The target was the PDZ domain of human Partitioning defective 3 homolog B.

Target sequence: TRTVEISGEGGPLGIHVVPFFSSLSGRILGLFIRGIEDNSRSKREGLFHENECIVKINNVDLVDKTFAQAQDVFRQAMKSPSVLLHVLP

Starting minibinder sequence: GLTLEQVRLVLLEIGKKALGGKKTWKESKEGKKIFEKIEELFDFIKDYLKENKGKKKISKNKFLNLLNIYMYPDVELSLKKVEKIIEKYKNQ

Structure prediction before any mutation:
Amino acid sequence: TRTVEISGEGGPLGIHVVPFFSSLSGRILGLFIRGIEDNSRSKREGLFHENECIVKINNVDLVDKTFAQAQDVFRQAMKSPSVLLHVLP
Amino acid sequence: GLTLEQVRLVLLEIGKKALGGKKTWKESKEGKKIFEKIEELFDFIKDYLKENKGKKKISKNKFLNLLNIYMYPDVELSLKKVEKIIEKYKNQ
Repeated sequence: TRTVEISGEGGPLGIHVVPFFSSLSGRILGLFIRGIEDNSRSKREGLFHENECIVKINNVDLVDKTFAQAQDVFRQAMKSPSVLLHVLP
Repeated sequence: GLTLEQVRLVLLEIGKKALGGKKTWKESKEGKKIFEKIEELFDFIKDYLKENKGKKKISKNKFLNLLNIYMYPDVELSLKKVEKIIEKYKNQ
């Protein structure tokens, strides 16, 4: 995995995420980045790329969470000044 | 930054535009679900401001990030369109 540190104040990320399910187990693996808006911080700074998968946010693994739970982990993390994301290319 | 009142106005406009701009957009089954998500995000932002020593405004950048995380894929509006809506209500 690679690690991305982002500021909650650094501009809109513009990522569009959906749940990513294991084809083998059917369990959620993380938040799959389906799209990134052209005028976004993610594109300008090269933070994220389409088809990458966010698998851990700060100290919380997203494996086996529902989509709603994973979104909530992400939302709660974004209350902080900075957030550490672990991404699978 | 945006006040809570501005946030609410922006979120309602976003929901309306996502459903074709009808004044009665909240009355459809889809509109009721989107409205529920708007109310949840509004409450989340209210709690965020309270947790940050009762701040009166949320920064535009923080709001946009929370909106993106909270509303996609249910509401697909571009950052350009959302920023235009924000500007509309910041000048009121």

All structures and binding outcomes described here were predicted by computation, not measured.

## Trial 1: E51W

E51W, in the binder's second helix, was computed to be strongly unfavorable compared with the starting design, which remained the reference. E51 had formed a salt bridge with target K79, and with tryptophan there the binder could not be placed reliably. A bulky, neutral ring cannot pair with lysine as a carboxylate does, so losing the charge was a likely cause.

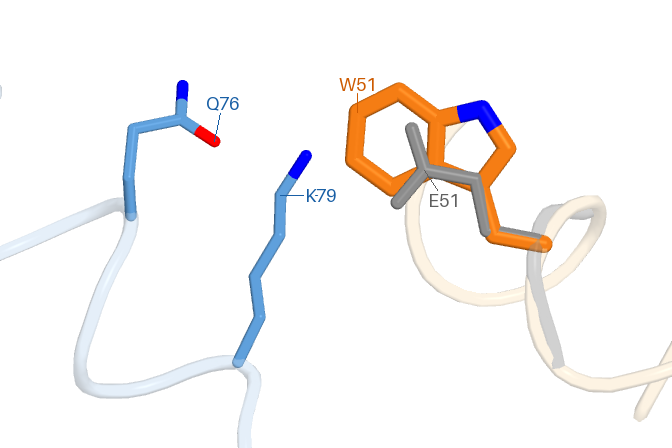
E51W laid onto the earlier pose near target Q76 and K79, with the old side chain in gray, the new one in orange and target residues in blue. Here and below, any dashes link polar atoms that lie close in one sampled model; only those that persist from model to model count as bonds in the text.

## Trial 2: N68Y

By the model, N68Y in the third helix made the design far more likely to bind. The asparagine had rested on target G14 and hydrogen-bonded to the backbone of I15. Tyrosine gave up that bond but stayed on G14, reached H16 and E37, and hydrogen-bonded to E37.

Elsewhere, binder L66 met target R75 and binder P73 met target V18, while contacts with target E9 fell away. A broad ring tipped with a hydroxyl apparently suited this patch, where glycine leaves room beside the backbone. The N68Y design became the reference.

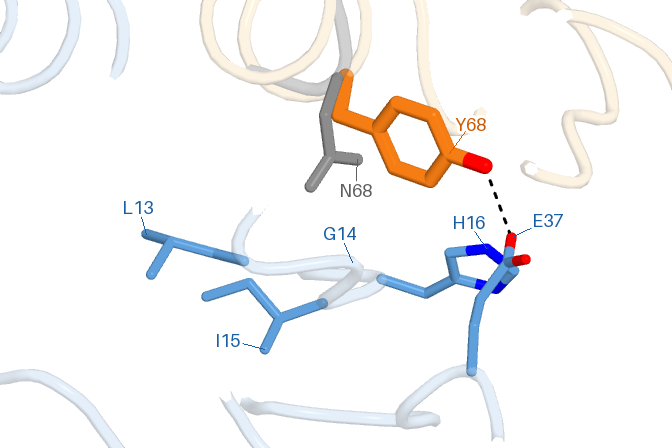
N68Y with target L13, G14, I15, H16 and E37.

## Trial 3: Y68K

Changing the same position again, Y68K, was computed to be highly unfavorable. Where tyrosine had covered target G14, H16 and E37, lysine gave no dependable model of the complex. Lysine could in principle pair with E37, so the result suggested that the ring's shape mattered more than a complementary charge. Y68 was kept.

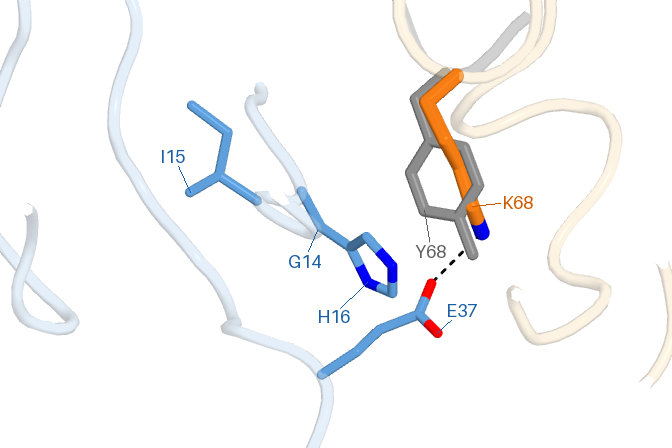
Y68K beside target G14, I15, H16 and E37.

## Trial 4: K80N

K80N, in the fourth helix, left the predicted likelihood of binding about the same. K80 had no consistent partner on the target. The asparagine hydrogen-bonded to target N39, which binder L79 now also touched. A hydrogen bond at the rim of an interface may do little more than replace one with water, which could explain the lack of benefit. The mutation was not carried forward.

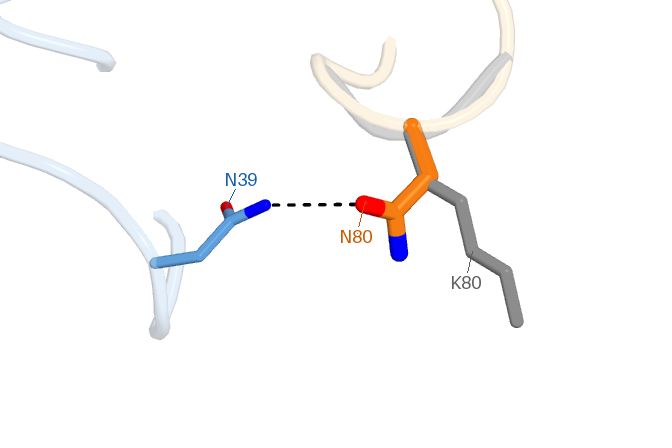
K80N and target N39.

## Trial 5: Y70K

With Y70K in the third helix, the design was much less likely to bind, by the model. Y70 had lain against R75 in the target's helix, and the lysine variant had no well-defined bound position. The mutation removed an aromatic surface and put a positive charge near an arginine, and either could have been responsible. The reference kept Y70.

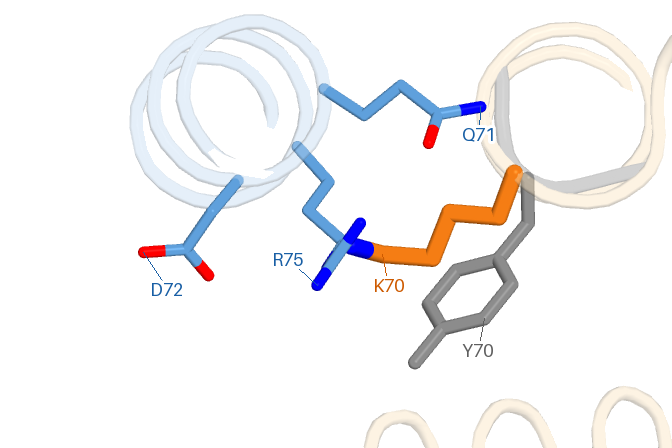
Y70K superimposed on the earlier pose, with target Q71, D72 and R75.

## Trial 6: I69V

The third-helix mutation I69V was computed to be favorable. Valine, one carbon smaller, preserved isoleucine's packing against target F74, R75 and M78, while the residue's backbone hydrogen bond moved from target Q71 to R75. Binder L66 shifted from target R75 to M78, and binder K62 gained a bond to the backbone of target S80.

The smaller branched side chain may have let the helices settle together better, even though binder K37 came near the like charge of target R75. This design, carrying N68Y and I69V, became the reference.

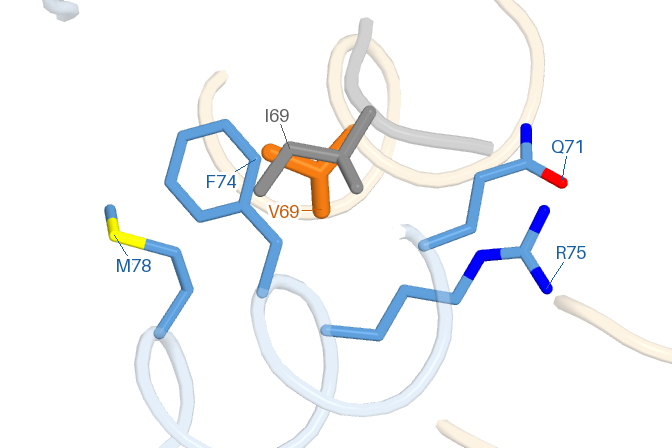
I69V among target Q71, F74, R75 and M78.

## Trial 7: K62E

Reversing a charge in the third helix with K62E made binding far less likely, by the model. K62 had hydrogen-bonded to the backbone of target M78, K79 and S80, at the end of the target's helix. With glutamate, the predicted arrangement became unreliable. A helix's C-terminal end exposes carbonyl oxygens, which probably welcomed lysine's positive donor group and repelled a carboxylate. K62 stayed.

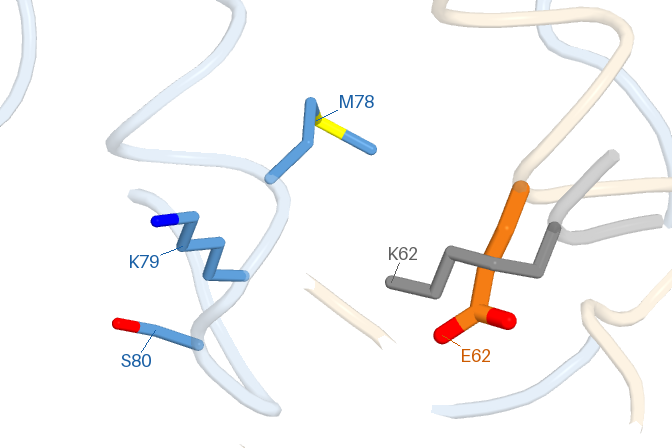
K62E next to target M78, K79 and S80.

## Trial 8: E51A

E51A was computed to be very unfavorable and was set aside. Alanine lost the salt bridge to target K79 and made no lasting contact in its place. The backbone bonds from binder V69 and Y70 to target R75 also disappeared. Since both a small and a large neutral residue fared badly at position 51, the missing charge seemed a better explanation than size.

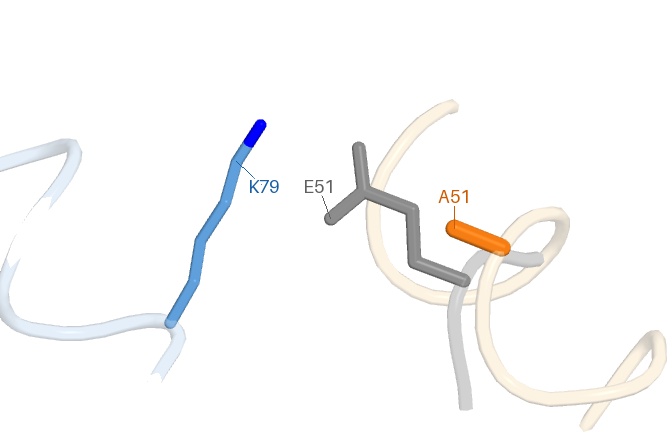
E51A with target K79.

## Trial 9: V69W

By the model, V69W left the design much less likely to bind. Valine had fitted against target F74, R75 and M78, whereas tryptophan yielded no trustworthy placement of the binder. Together with the gain from isoleucine to valine, this pointed to a tight space with little room for a large ring. V69 was retained.

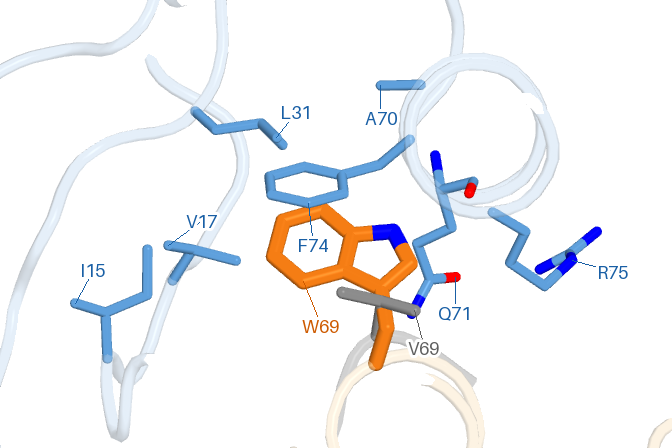
V69W amid target I15, V17, L31, A70, Q71, F74 and R75.

## Trial 10: F44W

Enlarging a second-helix aromatic residue with F44W was computed to be strongly unfavorable. Phenylalanine had touched target R75, Q76 and K79, and tryptophan held on to R75 and K79 but lost Q76. Binder V69 also lost its packing and backbone bond with target R75. The larger ring may have disturbed the fit along the target's helix, and the reference kept F44.

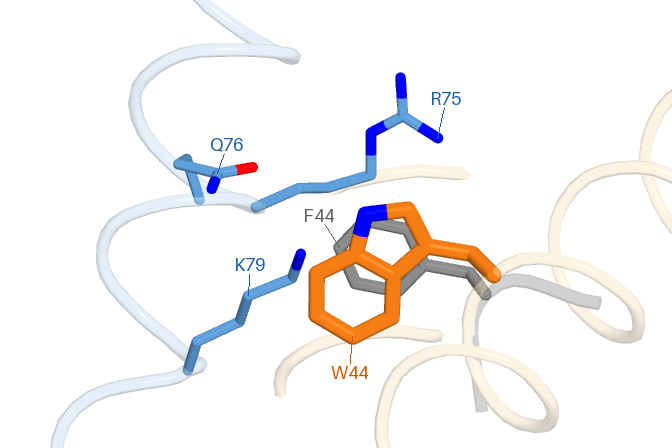
F44W alongside target R75, Q76 and K79.

## Trial 11: L79Y

The fourth-helix variant L79Y was far less likely to bind, by the model, and was dropped. Leucine had nestled against target P12, E37 and S40, with a backbone hydrogen bond to E37. Tyrosine touched only P12.

Binder Y68 also left target G14 and H16, and binder N65 lost its bond to target L13, while new contacts formed around target G8 and E9. The longer, stiffer side chain seemed to shift the binder on the target.

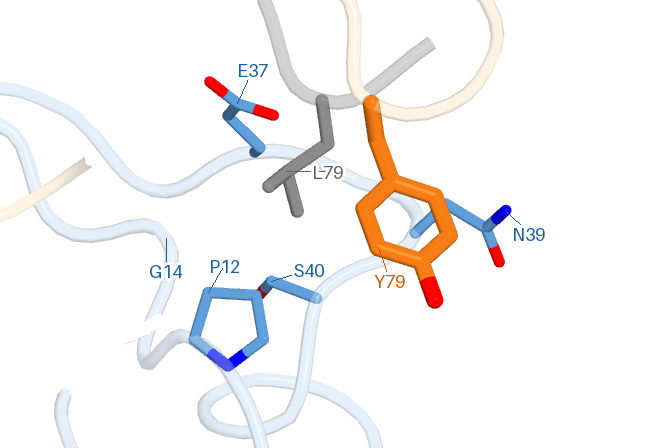
L79Y with target P12, G14, E37, N39 and S40.

## Trial 12: N65M

N65M, in the third helix, was computed to be unfavorable by a wide margin. Asparagine had hydrogen-bonded to the backbone of target L13 and touched M78. Methionine lay instead against G8, E9 and G11 in the target's loop, and binder Y68 again lost target G14 and H16. Methionine cannot reproduce an amide's hydrogen bonding, which had plausibly kept the binder's helix aligned. N65 remained.

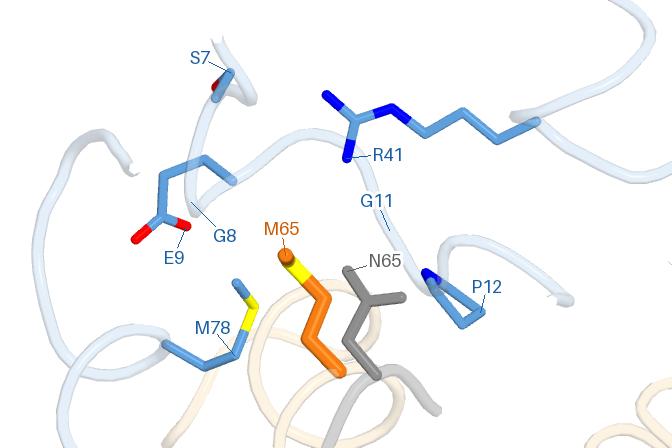
N65M near target G8, E9, G11, P12 and M78.

## Trial 13: L64F

Binding was less likely, by the model, after L64F in the third helix, although the setback was not large. Both leucine and phenylalanine rested on target P12, so the contacts did not explain the difference. The reference was unchanged.

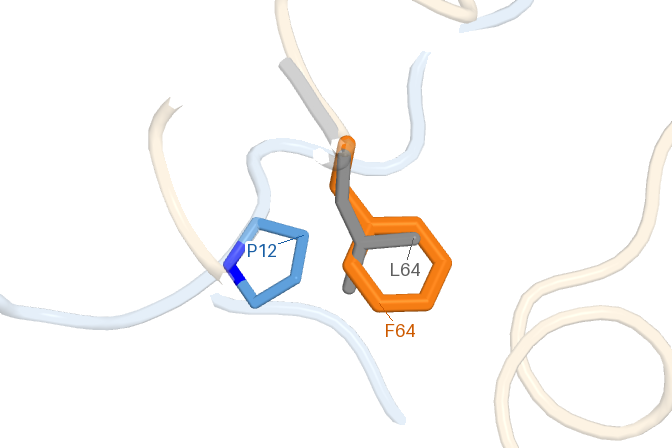
L64F beside target P12.

## Trial 14: Y72R

Y72R, in the loop after the third helix, was computed to be highly unfavorable. Tyrosine had lain on H16 and V17 in a target strand and hydrogen-bonded to R34. Arginine instead bonded to the backbone of target I15 and formed a salt bridge with E37.

Meanwhile, binder N65 lost target L13 and binder Y68 lost target G14 and H16. The new polar contacts apparently could not repay the lost aromatic packing, and Y72 was kept.

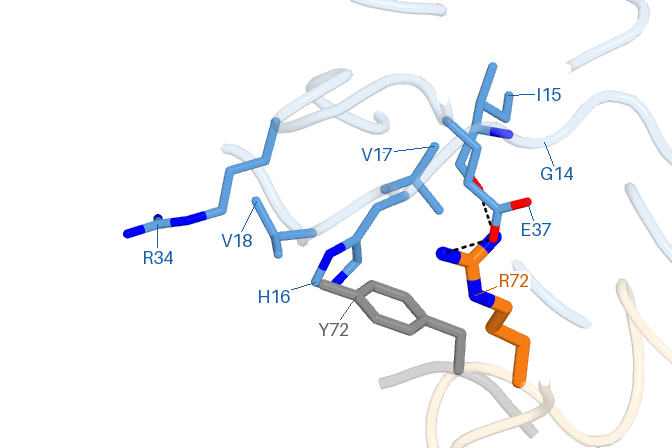
Y72R with target I15, H16, V17, R34 and E37.

## Trial 15: D47E

The second-helix mutation D47E was computed to be roughly neutral. Aspartate had only grazed target K79, and the longer glutamate did the same. With the charge preserved at a marginal position, there was probably little to gain or lose. The mutation was not adopted.

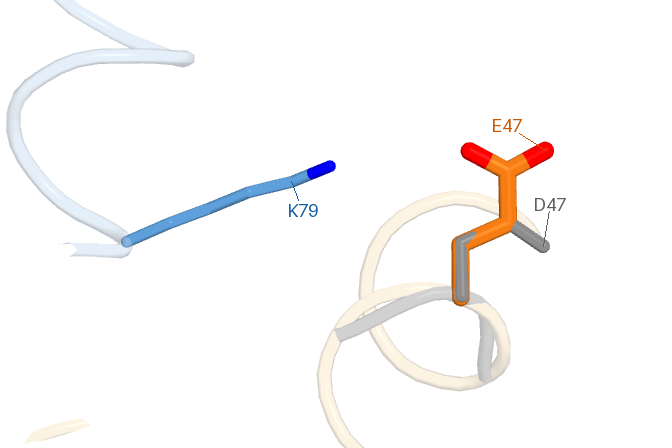
D47E near target K79.

## Trial 16: L79E

By the model, L79E made the design much less likely to bind, so L79 stayed. Glutamate kept the contact with target P12 but lost leucine's contacts with E37 and S40. As with L79Y, binder N65 parted from target L13 and binder Y68 from target G14 and H16. Repulsion from E37 may have contributed, but neutral tyrosine caused similar losses, making leucine's nonpolar fit the likelier common factor.

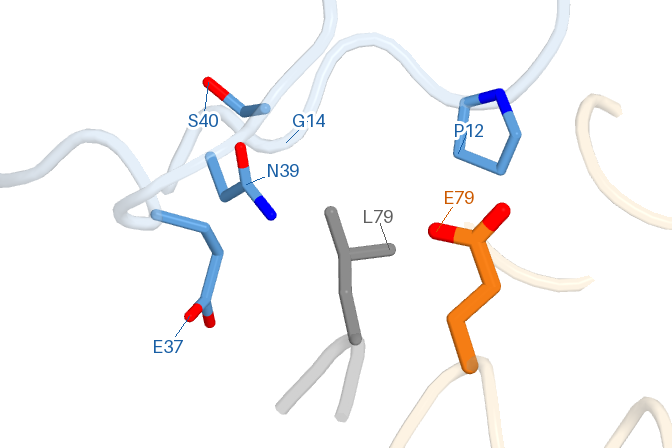
L79E among target P12, G14, E37, N39 and S40.

## The final design

The best design was the reference from trial 6, carrying N68Y and I69V. By the model, it was far more likely to bind than the starting design, and its interface was predicted with confidence.

Final sequence: GLTLEQVRLVLLEIGKKALGGKKTWKESKEGKKIFEKIEELFDFIKDYLKENKGKKKISKNKFLNLLYVYMYPDVELSLKKVEKIIEKYKNQ

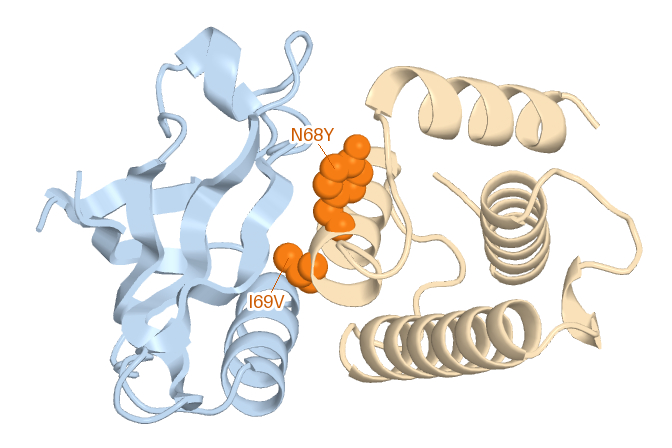
The whole final complex, with the target in pale blue, the binder in pale orange and the side chains from N68Y and I69V as orange spheres.

## What this target wanted from a binder

Along the target's strands and nearby loops, the predictions favored tyrosines at binder positions 68 and 72, whose rings covered target H16 and its neighbors while hydrogen bonds reached E37 and R34. They also favored leucines at 64 and 79 against target P12, and asparagine at 65 bonded to the backbone of target L13.

Along the target's helix, they favored a small branched valine at binder position 69, phenylalanine at 44 and tyrosine at 70. The preferred charges were a glutamate at 51, opposite target K79, and a lysine at 62, at the end of that helix. The peripheral binder positions 47 and 80 tolerated the mutations tried.

The predictions argued against added bulk at binder positions 44, 64, 69 and 79, against removing the charge at 51 or reversing it at 62, and against methionine at 65 or an acid at 79. They also disfavored trading the interface tyrosines for lysine or arginine, even when a new salt bridge resulted.